# Minibinder substitutions against a Holdemanella glycosyltransferase

Target, a glycosyltransferase from Holdemanella (possibly a single domain): MGAYDNCIILIPALQPDERLIQMIHGLHERGFHKIAVTDDGSSDDRQKYFQEVEIMGVKVIHHSKKMGKGVALRSALRLADEKIGESDFYITADCDGQYSPEDIEKVAKELLENPDCFVLGVRTYERKKVRK

Starting minibinder: QSKVREKPKGNGIIVIPPLNDPKLIIETIKDLVNDEEFIYEIEIVAYKKLKGPNGKEKRKIAEYAMTAGEDEDPTMTVEDEDGNEYTLR

Computed backbone of the complex, before any changes:
């Protein structure tokens, strides 16, 4: 069904906006359908974004307060184990709009070609004021 | 210790080869996020899930990579085969 049915996407989310919906849409278009999101204690005005992605088939778990990205990732993993099932490959991704579904797919392809590696998607900046 | 950031140079992919010791993987990530010339923000971490203790270690390493260099979750720890704990901070 999906090109990446052997991959589960885990997304920690705090105070999301429409970019979460755009992310899920793009992931679905590329064949990623196993997706778990943790709402890490977002305010009431943000709940509509989680409700929308749930309608799209994403599994969502809600924290009553901010617990941190590490805890949010563990919650998403547990949710995936309970509601999706096991998969071979796990991909964690932020939903802050800096990475696209295309970038996630590039990482996934690299992992599938090198399945015993850790594959990191990174943004790189120069340190302007750091000198030896 | 304050770090000054510029606009992103671009999105990239870093591949960490299979290493027998989780400590070495963590040191690689730590060296990356502490690079003196470049700031690397890790946005995506992808890995193969393994069953048993090695799978638990890989999950912990992925959590470390996603939080490394950030203040949001500074107390994450990883434990190697010898029982040594490594704390993010």
């Amino acid at each position: 069904m999906g090109a990446y049915d052997n991959c589960i996407i885990l997304i920690p989310a705090l105070q999301p906006d429409e970019r979460l919906i755009q992310m899920i849409h793009g992931l679905h278009e590329r064949g990623f359908h196993k997706i778990a999101v943790t709402d890490d204690g977002s305010s009431d005005d943000r709940q509509k974004y989680f409700q929308e992605v749930e309608i799209m088939g994403v599994k969502v778990i809600h924290h009553s307060k901010k617990m941190g990205k590490g805890v949010a990732l563990r919650s998403a993993l547990r949710l995936a184990d309970e509601k999706i099932g096991e998969s071979d490959f796990y991909i964690t991704a932020d939903c802050d709009g800096q990475y696209s579904p295309e970038d996630i797919e590039k990482v996934a392809k690299e992992l599938l070609e090198n399945p015993d590696c850790f594959v990191l998607g990174v943004r790189t900046y120069e340190r302007k004021k750091v000198r030896k | 210790q304050s770090k000054v950031r510029e606009k992103p140079k671009g999105n990239g992919i870093i591949v960490i080869p299979p290493l027998n010791d989780p400590k070495l993987i963590i040191e690689t990530i730590k060296d990356l996020v502490n690079d003196e010339e470049f700031i690397y923000e890790i946005e995506i971490v992808a890995y193969k899930k393994l069953k048993g203790p090695n799978g638990k270690e890989k999950r912990k390493i992925a959590e470390y990579a996603m939080t490394a260099g950030e203040d949001e979750d500074p107390t994450m720890t990883v434990e190697d085969e010898d029982g040594n704990e490594y704390t993010l901070r």

All structures were predicted, and every binding outcome was computed from those models rather than measured.

## Y47N

Binder Tyr47, in strand 3, paired its backbone with target Tyr90 and lay against Tyr90 and Phe118. The mutant ranked lower than the starting design. Asparagine kept the pairing and the Phe118 contact but lost the packing against Tyr90, suggesting that a small polar side chain covered this aromatic patch poorly.

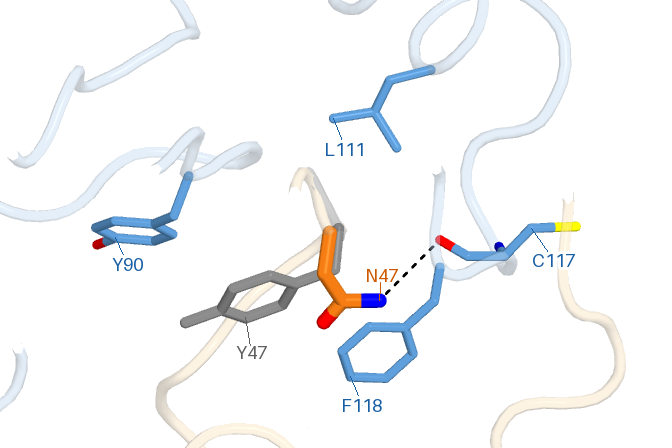
Y47N near target Tyr90 and Phe118, with the old side chain gray, the new one orange and target residues blue. Here and below, any dashes link polar atoms that lie close in one sampled model; the text counts only contacts that most of the models share.

## N11D+F38K

The binder's loop residue Asn11 touched target Tyr99 and hydrogen-bonded to Asp103, while strand 3 Phe38 met target Thr124, Glu126 and Arg127. The modelled interface was essentially unchanged in quality. Asp11 only grazed target Val122 and Lys38 kept just Thr124, so the lost contacts were apparently dispensable. Neither substitution was kept.

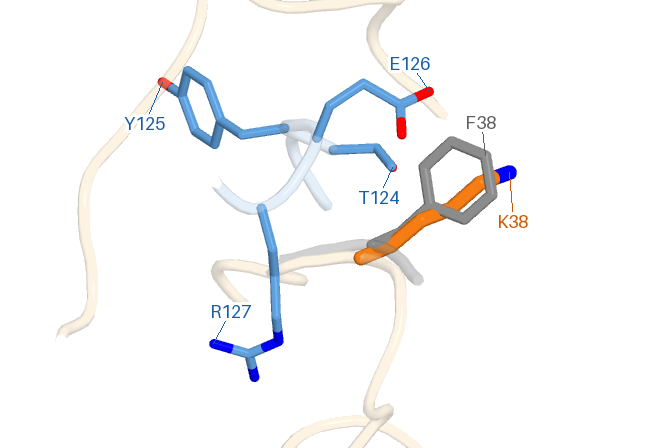
F38K beside target Thr124, Glu126 and Arg127.

## I39L+Y47N+E72G

In binder strand 3, Ile39 rested against target Tyr125 and Arg127, and Tyr47 against Tyr90 and Phe118; loop residue Glu72 brushed target Lys66. This combination was expected to hurt. Backbone pairing survived, but Leu39 and Asn47 each lost packing with a target tyrosine, and Gly72 made no lasting contact. Y47N had ranked lower alone and may have been sufficient.

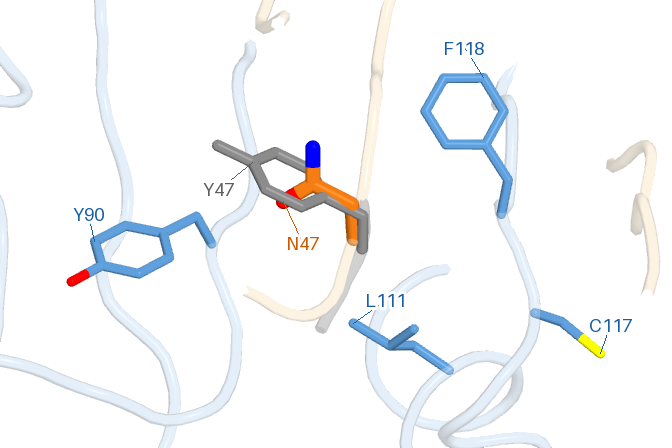
Y47N with target Tyr90, Leu111 and Phe118.

## A46E+E70R

Binder Ala46, in strand 3, nestled against target Ile91 and Leu111 and paired with Val119. Loop residue Glu70 formed a salt bridge with target Lys69. The mutant ranked far lower, and it could not be placed reliably on the target. Burying glutamate among hydrophobic residues or bringing arginine near a lysine could each have been responsible.

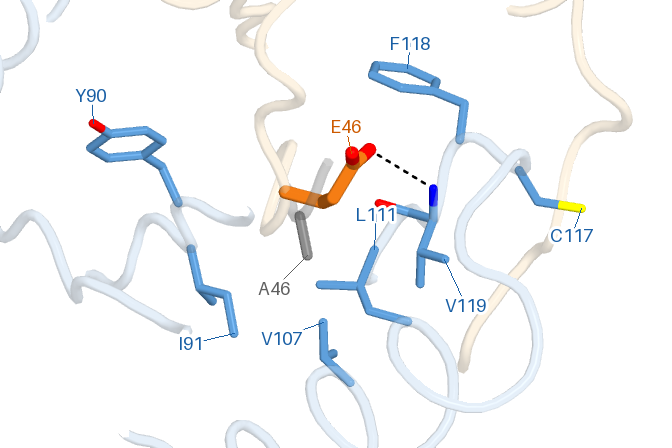
A46E among target Ile91, Leu111 and Val119.

## P22F

Binder Pro22, in helix 1, had no consistent contact with the target. Replacing it was predicted to boost binding, and the mutant became the working design. Phe22 made no lasting contact either. Elsewhere, binder Asn11 reached target Arg123, while salt bridges to target Asp81 and Glu86 disappeared. These shifts did not explain the gain.

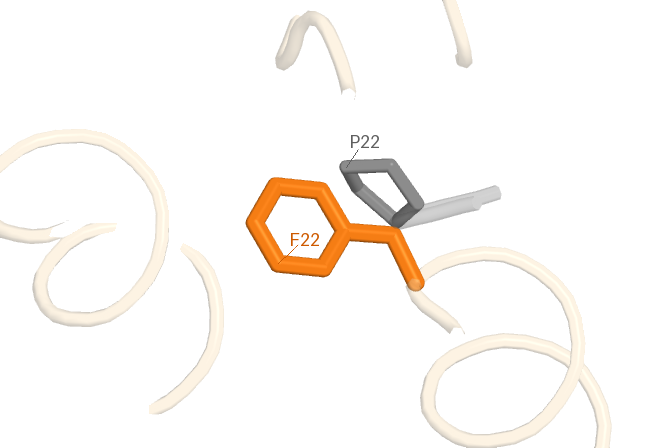
P22F, with no target residue close enough to draw.

## I16F+P17I

In binder strand 2, Ile16 paired with target Phe118 and touched Leu120, while Pro17 lay against target Cys117. The modelled interface improved, and both substitutions entered the working design.

The strand's pairing slid by one residue: binder Ile17 took over the backbone bond to target Phe118, and binder Ile13 replaced Gly12 opposite target Val122. Phe16 now faced target Glu110, Asn114, Cys117 and Val119, and binder Asn11 paired with target Thr124. Removing proline, which lacks a backbone NH, plausibly allowed this register, though neither substitution was tested alone.

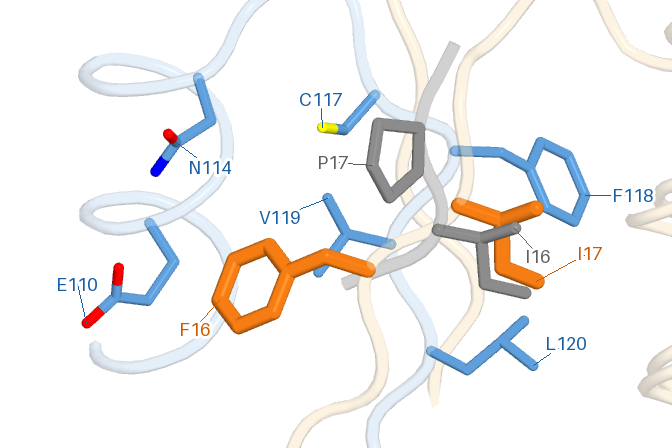
I16F+P17I alongside target Glu110, Asn114, Cys117 and Phe118.

## E41S

Binder Glu41, in strand 3, paired with target Arg123 and leaned against Tyr125. The substitution was predicted to diminish binding. Serine preserved the backbone bond but lost the tyrosine contact, probably because it was too short. It also removed a negative charge beside the arginine.

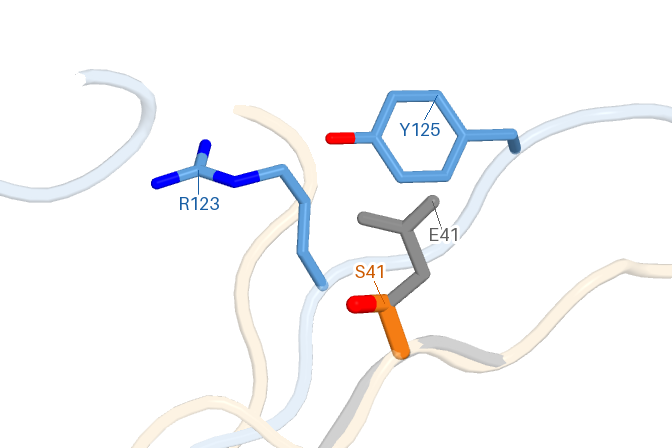
E41S next to target Arg123 and Tyr125.

## V4L+N11A+I42M

Among the binder's loop residues, Val4 had no regular target contact and Asn11 hydrogen-bonded to target Thr124; strand 3 Ile42 touched target Leu120. The modelled interface deteriorated. Leu4 remained uninvolved and Met42 still met Leu120, but Ala11 merely skimmed target Val122 and Arg123. Losing the Thr124 bonds was a plausible cause, although no mutant isolated it.

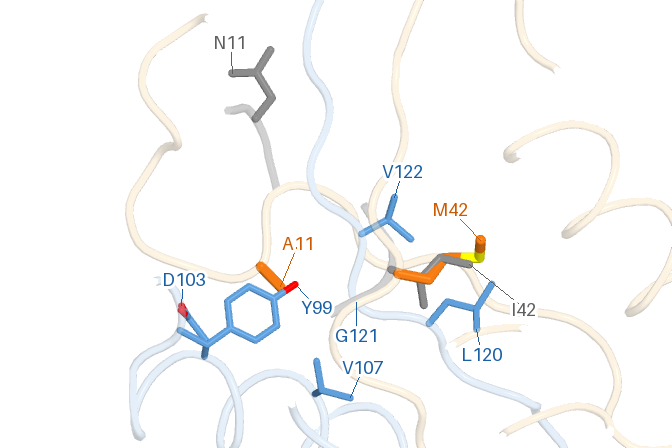
N11A and I42M near target Leu120 and Val122, with the old binder laid onto the new pose.

## S2Q

Binder Ser2, in the N-terminal loop, made no persistent target contact. The mutant ranked level with the working design and was not adopted. Glutamine also found no partner, as expected for a polar exchange away from the interface.

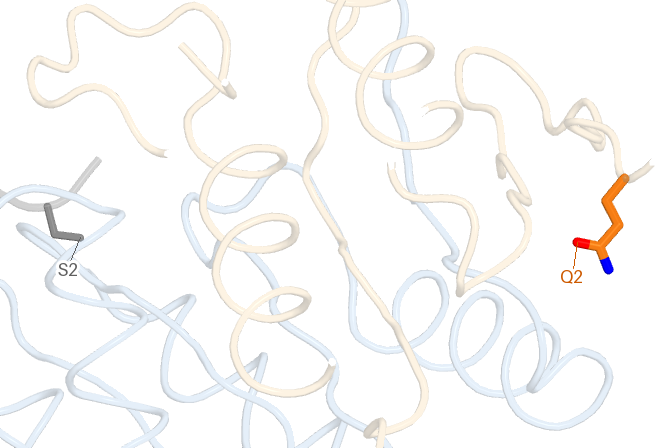
S2Q, with the old binder laid onto the new pose and no target residue near enough to show.

## F16W+I25V

Binder Phe16 lay against target Glu110, Asn114, Cys117 and Val119, and helix 1 Ile25 touched target Phe118. Together the substitutions were expected to hurt badly. Trp16 hydrogen-bonded to Glu110 but lost Val119, while Val25 retained Phe118. The backbone bond between binder Asn11 and target Thr124 also vanished. The larger ring may have displaced strand 2, though the smaller valine could have contributed.

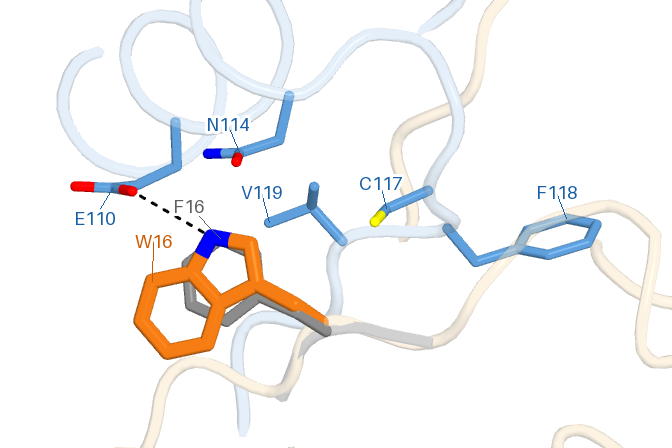
F16W beside target Glu110, Asn114, Cys117 and Val119.

## Q1E+T67L

The binder's terminal Gln1 had no stable target contact, and helix 2 Thr67 touched target Lys69. This mutant ranked lower. Glu1 brushed target Val130, and Leu67 reached Gly70 as well as Lys69. These added contacts offered no clear reason for the decline.

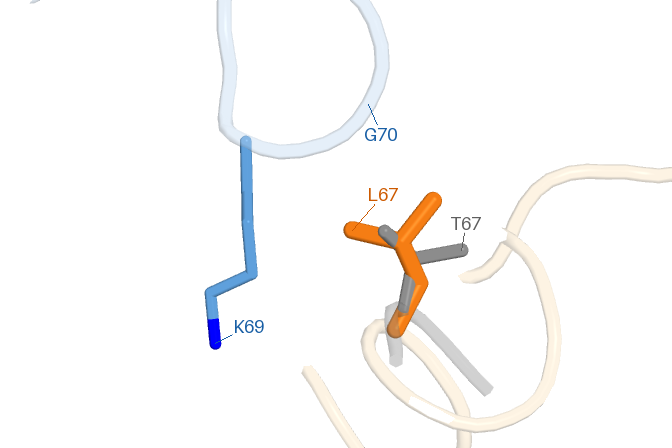
T67L near target Lys69 and Gly70.

## F16R+R59K

Binder Phe16 covered the target patch from Glu110 to Val119, while helix 2 Arg59 rested against target Leu77. The modelled interface deteriorated sharply. Arg16 formed a salt bridge with Glu110 but lost Val119, and Lys59 lost its hold on the target. Binder Lys58 and Ala62 also left target Phe118. The new ion pair apparently could not offset the lost packing, whichever substitution mattered more.

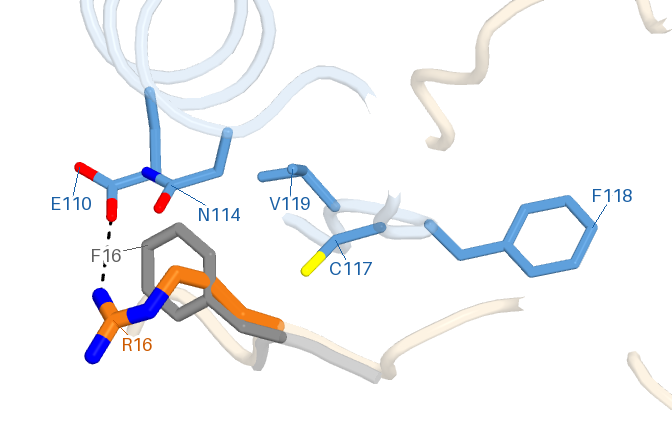
F16R with target Glu110, Cys117 and Val119.

## I61L+M66P

In binder helix 2, Ile61 touched target Phe118, and Met66 reached target Thr92, Ala93 and Asp94. The pair was predicted to diminish binding greatly. Leu61 retained Phe118, but Pro66 met target Lys69 and Leu73 instead, and binder Lys58 and Ala62 came away from Phe118. Proline probably distorted the helix, although its effect was not separated from that of I61L.

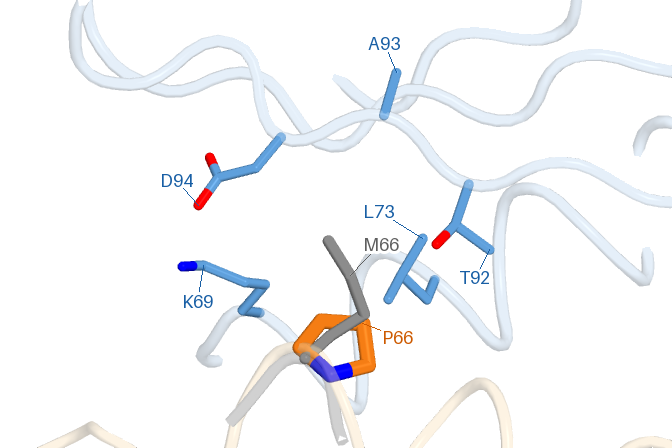
M66P among target Lys69, Leu73, Thr92 and Ala93.

## I44Y

Binder Ile44, in strand 3, paired with target Gly121 and sat against Asp103, Ile104 and Val107. Tyrosine was expected to make little difference and was not kept. It retained those contacts, reached target Ala93 and hydrogen-bonded to Asp103. However, binder Ile14 lost target Val107 and binder Met66 lost Ala93, so the ring may simply have taken over its neighbours' contacts.

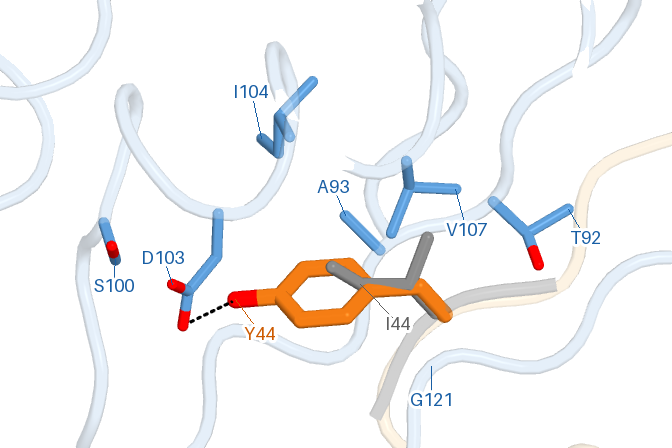
I44Y among target Ala93, Asp103, Ile104 and Val107.

## F16L+E36Q

Binder Phe16 contacted target Glu110, Asn114, Cys117 and Val119, while loop residue Glu36 grazed target Arg127. The mutant ranked about equally, leaving the working design unchanged. Gln36 stayed peripheral, and Leu16 kept only Asn114 and Cys117. A moderately sized hydrophobic residue therefore seemed adequate, and losing Val119 was unlikely to explain the tryptophan and arginine results by itself.

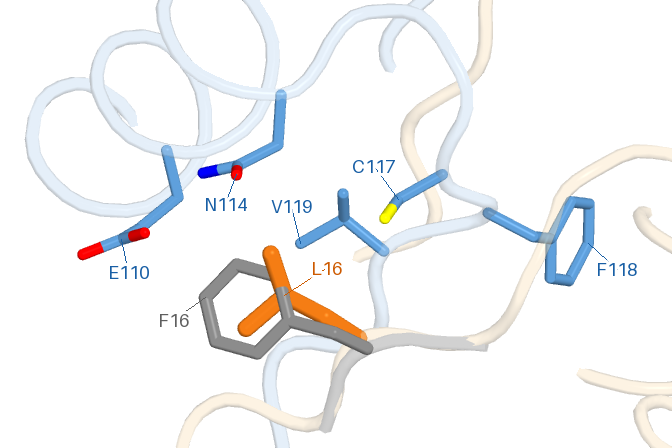
F16L beside target Asn114, Cys117 and Val119.

## L19K

Binder Leu19, in the loop after strand 2, made a backbone bond to target Asp116 and lay against Asp116, Cys117 and Phe118. Lysine was expected to hurt substantially. It kept only a glancing contact with Asp116, and binder Asn11 lost its backbone bond to target Thr124. Leucine had probably anchored this end of the strand through hydrophobic packing that a charged side chain could not replace.

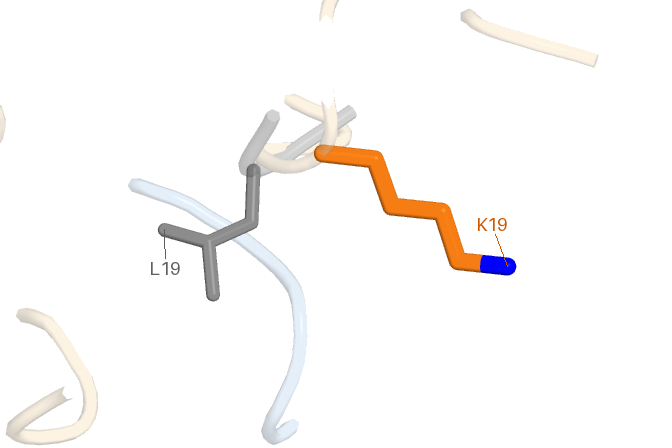
L19K, with the old binder laid onto the new pose and no target residue within drawing range.

## D35L+K49P

Both positions lay in binder loops. The backbone of Asp35 bonded to target Arg127, while Lys49 paired with target Asp88, touched Tyr90 and formed a salt bridge with Glu86. The mutant ranked much lower. Leu35 kept its bond, but Pro49 lost both the pairing and the salt bridge. With neither a backbone NH nor a charge, proline was the likelier cause, though it was not tested alone.

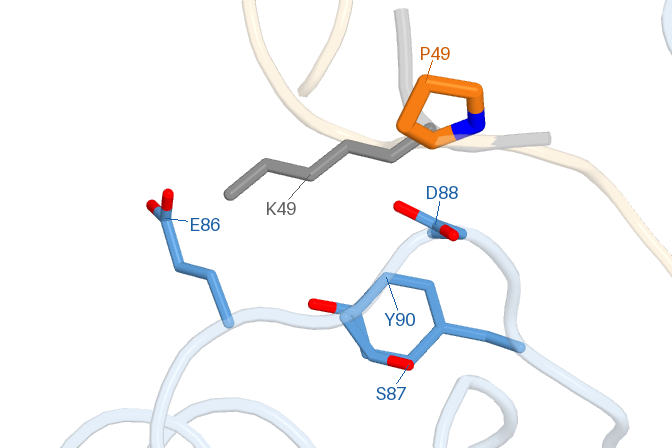
K49P near target Glu86, Asp88 and Tyr90.

## K9L+F38K+K58I

Binder Lys9, in strand 1, had no lasting target contact in the working design. Strand 3 Phe38 touched target Glu126, and helix 2 Lys58 touched target Phe118. The modelled interface improved, and all three substitutions were carried forward.

Leu9 settled against target Tyr99, Asp103 and Lys106, while Lys38 and Ile58 kept their partners. Elsewhere, binder Glu41 gained a hydrogen bond to target Tyr125, and binder Glu43 one to the backbone of target Gln98. New packing by leucine, a hydrophobic neighbour for Phe118 and a positive charge near Glu126 could all have contributed.

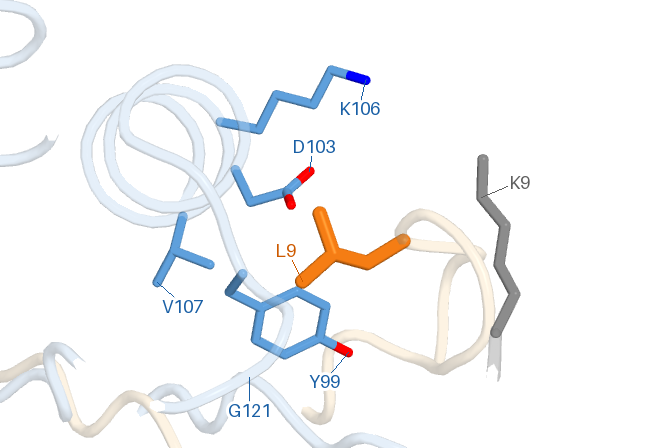
K9L near target Tyr99, Asp103 and Lys106, with the old binder laid onto the new pose.

## Final design

The best design carried K9L+I16F+P17I+P22F+F38K+K58I. It ranked far higher than the start, with a confidently predicted interface.

Final sequence: QSKVREKPLGNGIIVFIPLNDFKLIIETIKDLVNDEEKIYEIEIVAYKKLKGPNGKEIRKIAEYAMTAGEDEDPTMTVEDEDGNEYTLR

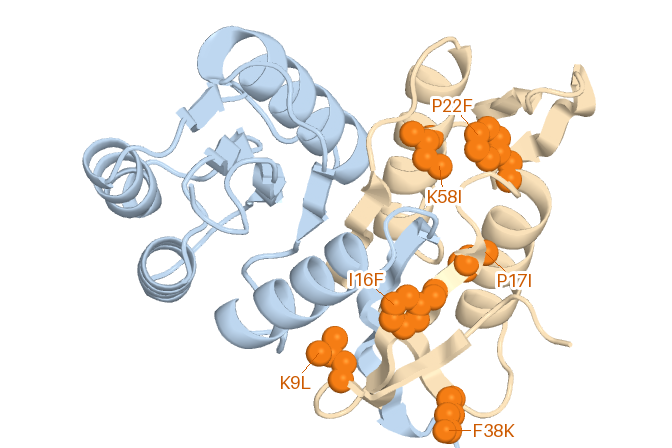
The final complex, with the target pale blue, the binder pale orange and side chains that differ from the start as orange spheres.

## What the target wants

The predictions favored extensive backbone pairing: binder residues 13–19 ran along target Asp116–Val122, and residues 37–49 paired with target Asp88–Asp94 and Val119–Arg127. Proline at 17 or 49 interrupted this pairing.

Hydrophobic side chains supported these strands. The models favored binder Leu19 and Tyr47 near target Phe118, which binder Ile25, Ile58 and Ile61 also covered. Position 16 suited phenylalanine or leucine, and 44 accepted isoleucine or tyrosine. Small Ala46 fitted against target Ile91 and Leu111, Leu9 against Tyr99, and Met66 against Thr92 and Ala93. Phe22 was favored for reasons the contacts did not reveal.

Among polar residues, the predictions supported keeping binder Glu41 beside target Arg123 and Tyr125 and, less certainly, Asn11 by Thr124, Lys49 by Glu86 and Glu70 by Lys69.

The clearest substitutions to avoid were L19K, Y47N and E41S. Tryptophan or arginine at 16, glutamate at 46 and proline at 49 or 66 were also suspect, though each appeared only in combination. An extra hydrogen bond or salt bridge did not reliably boost predicted binding when packing or pairing was lost.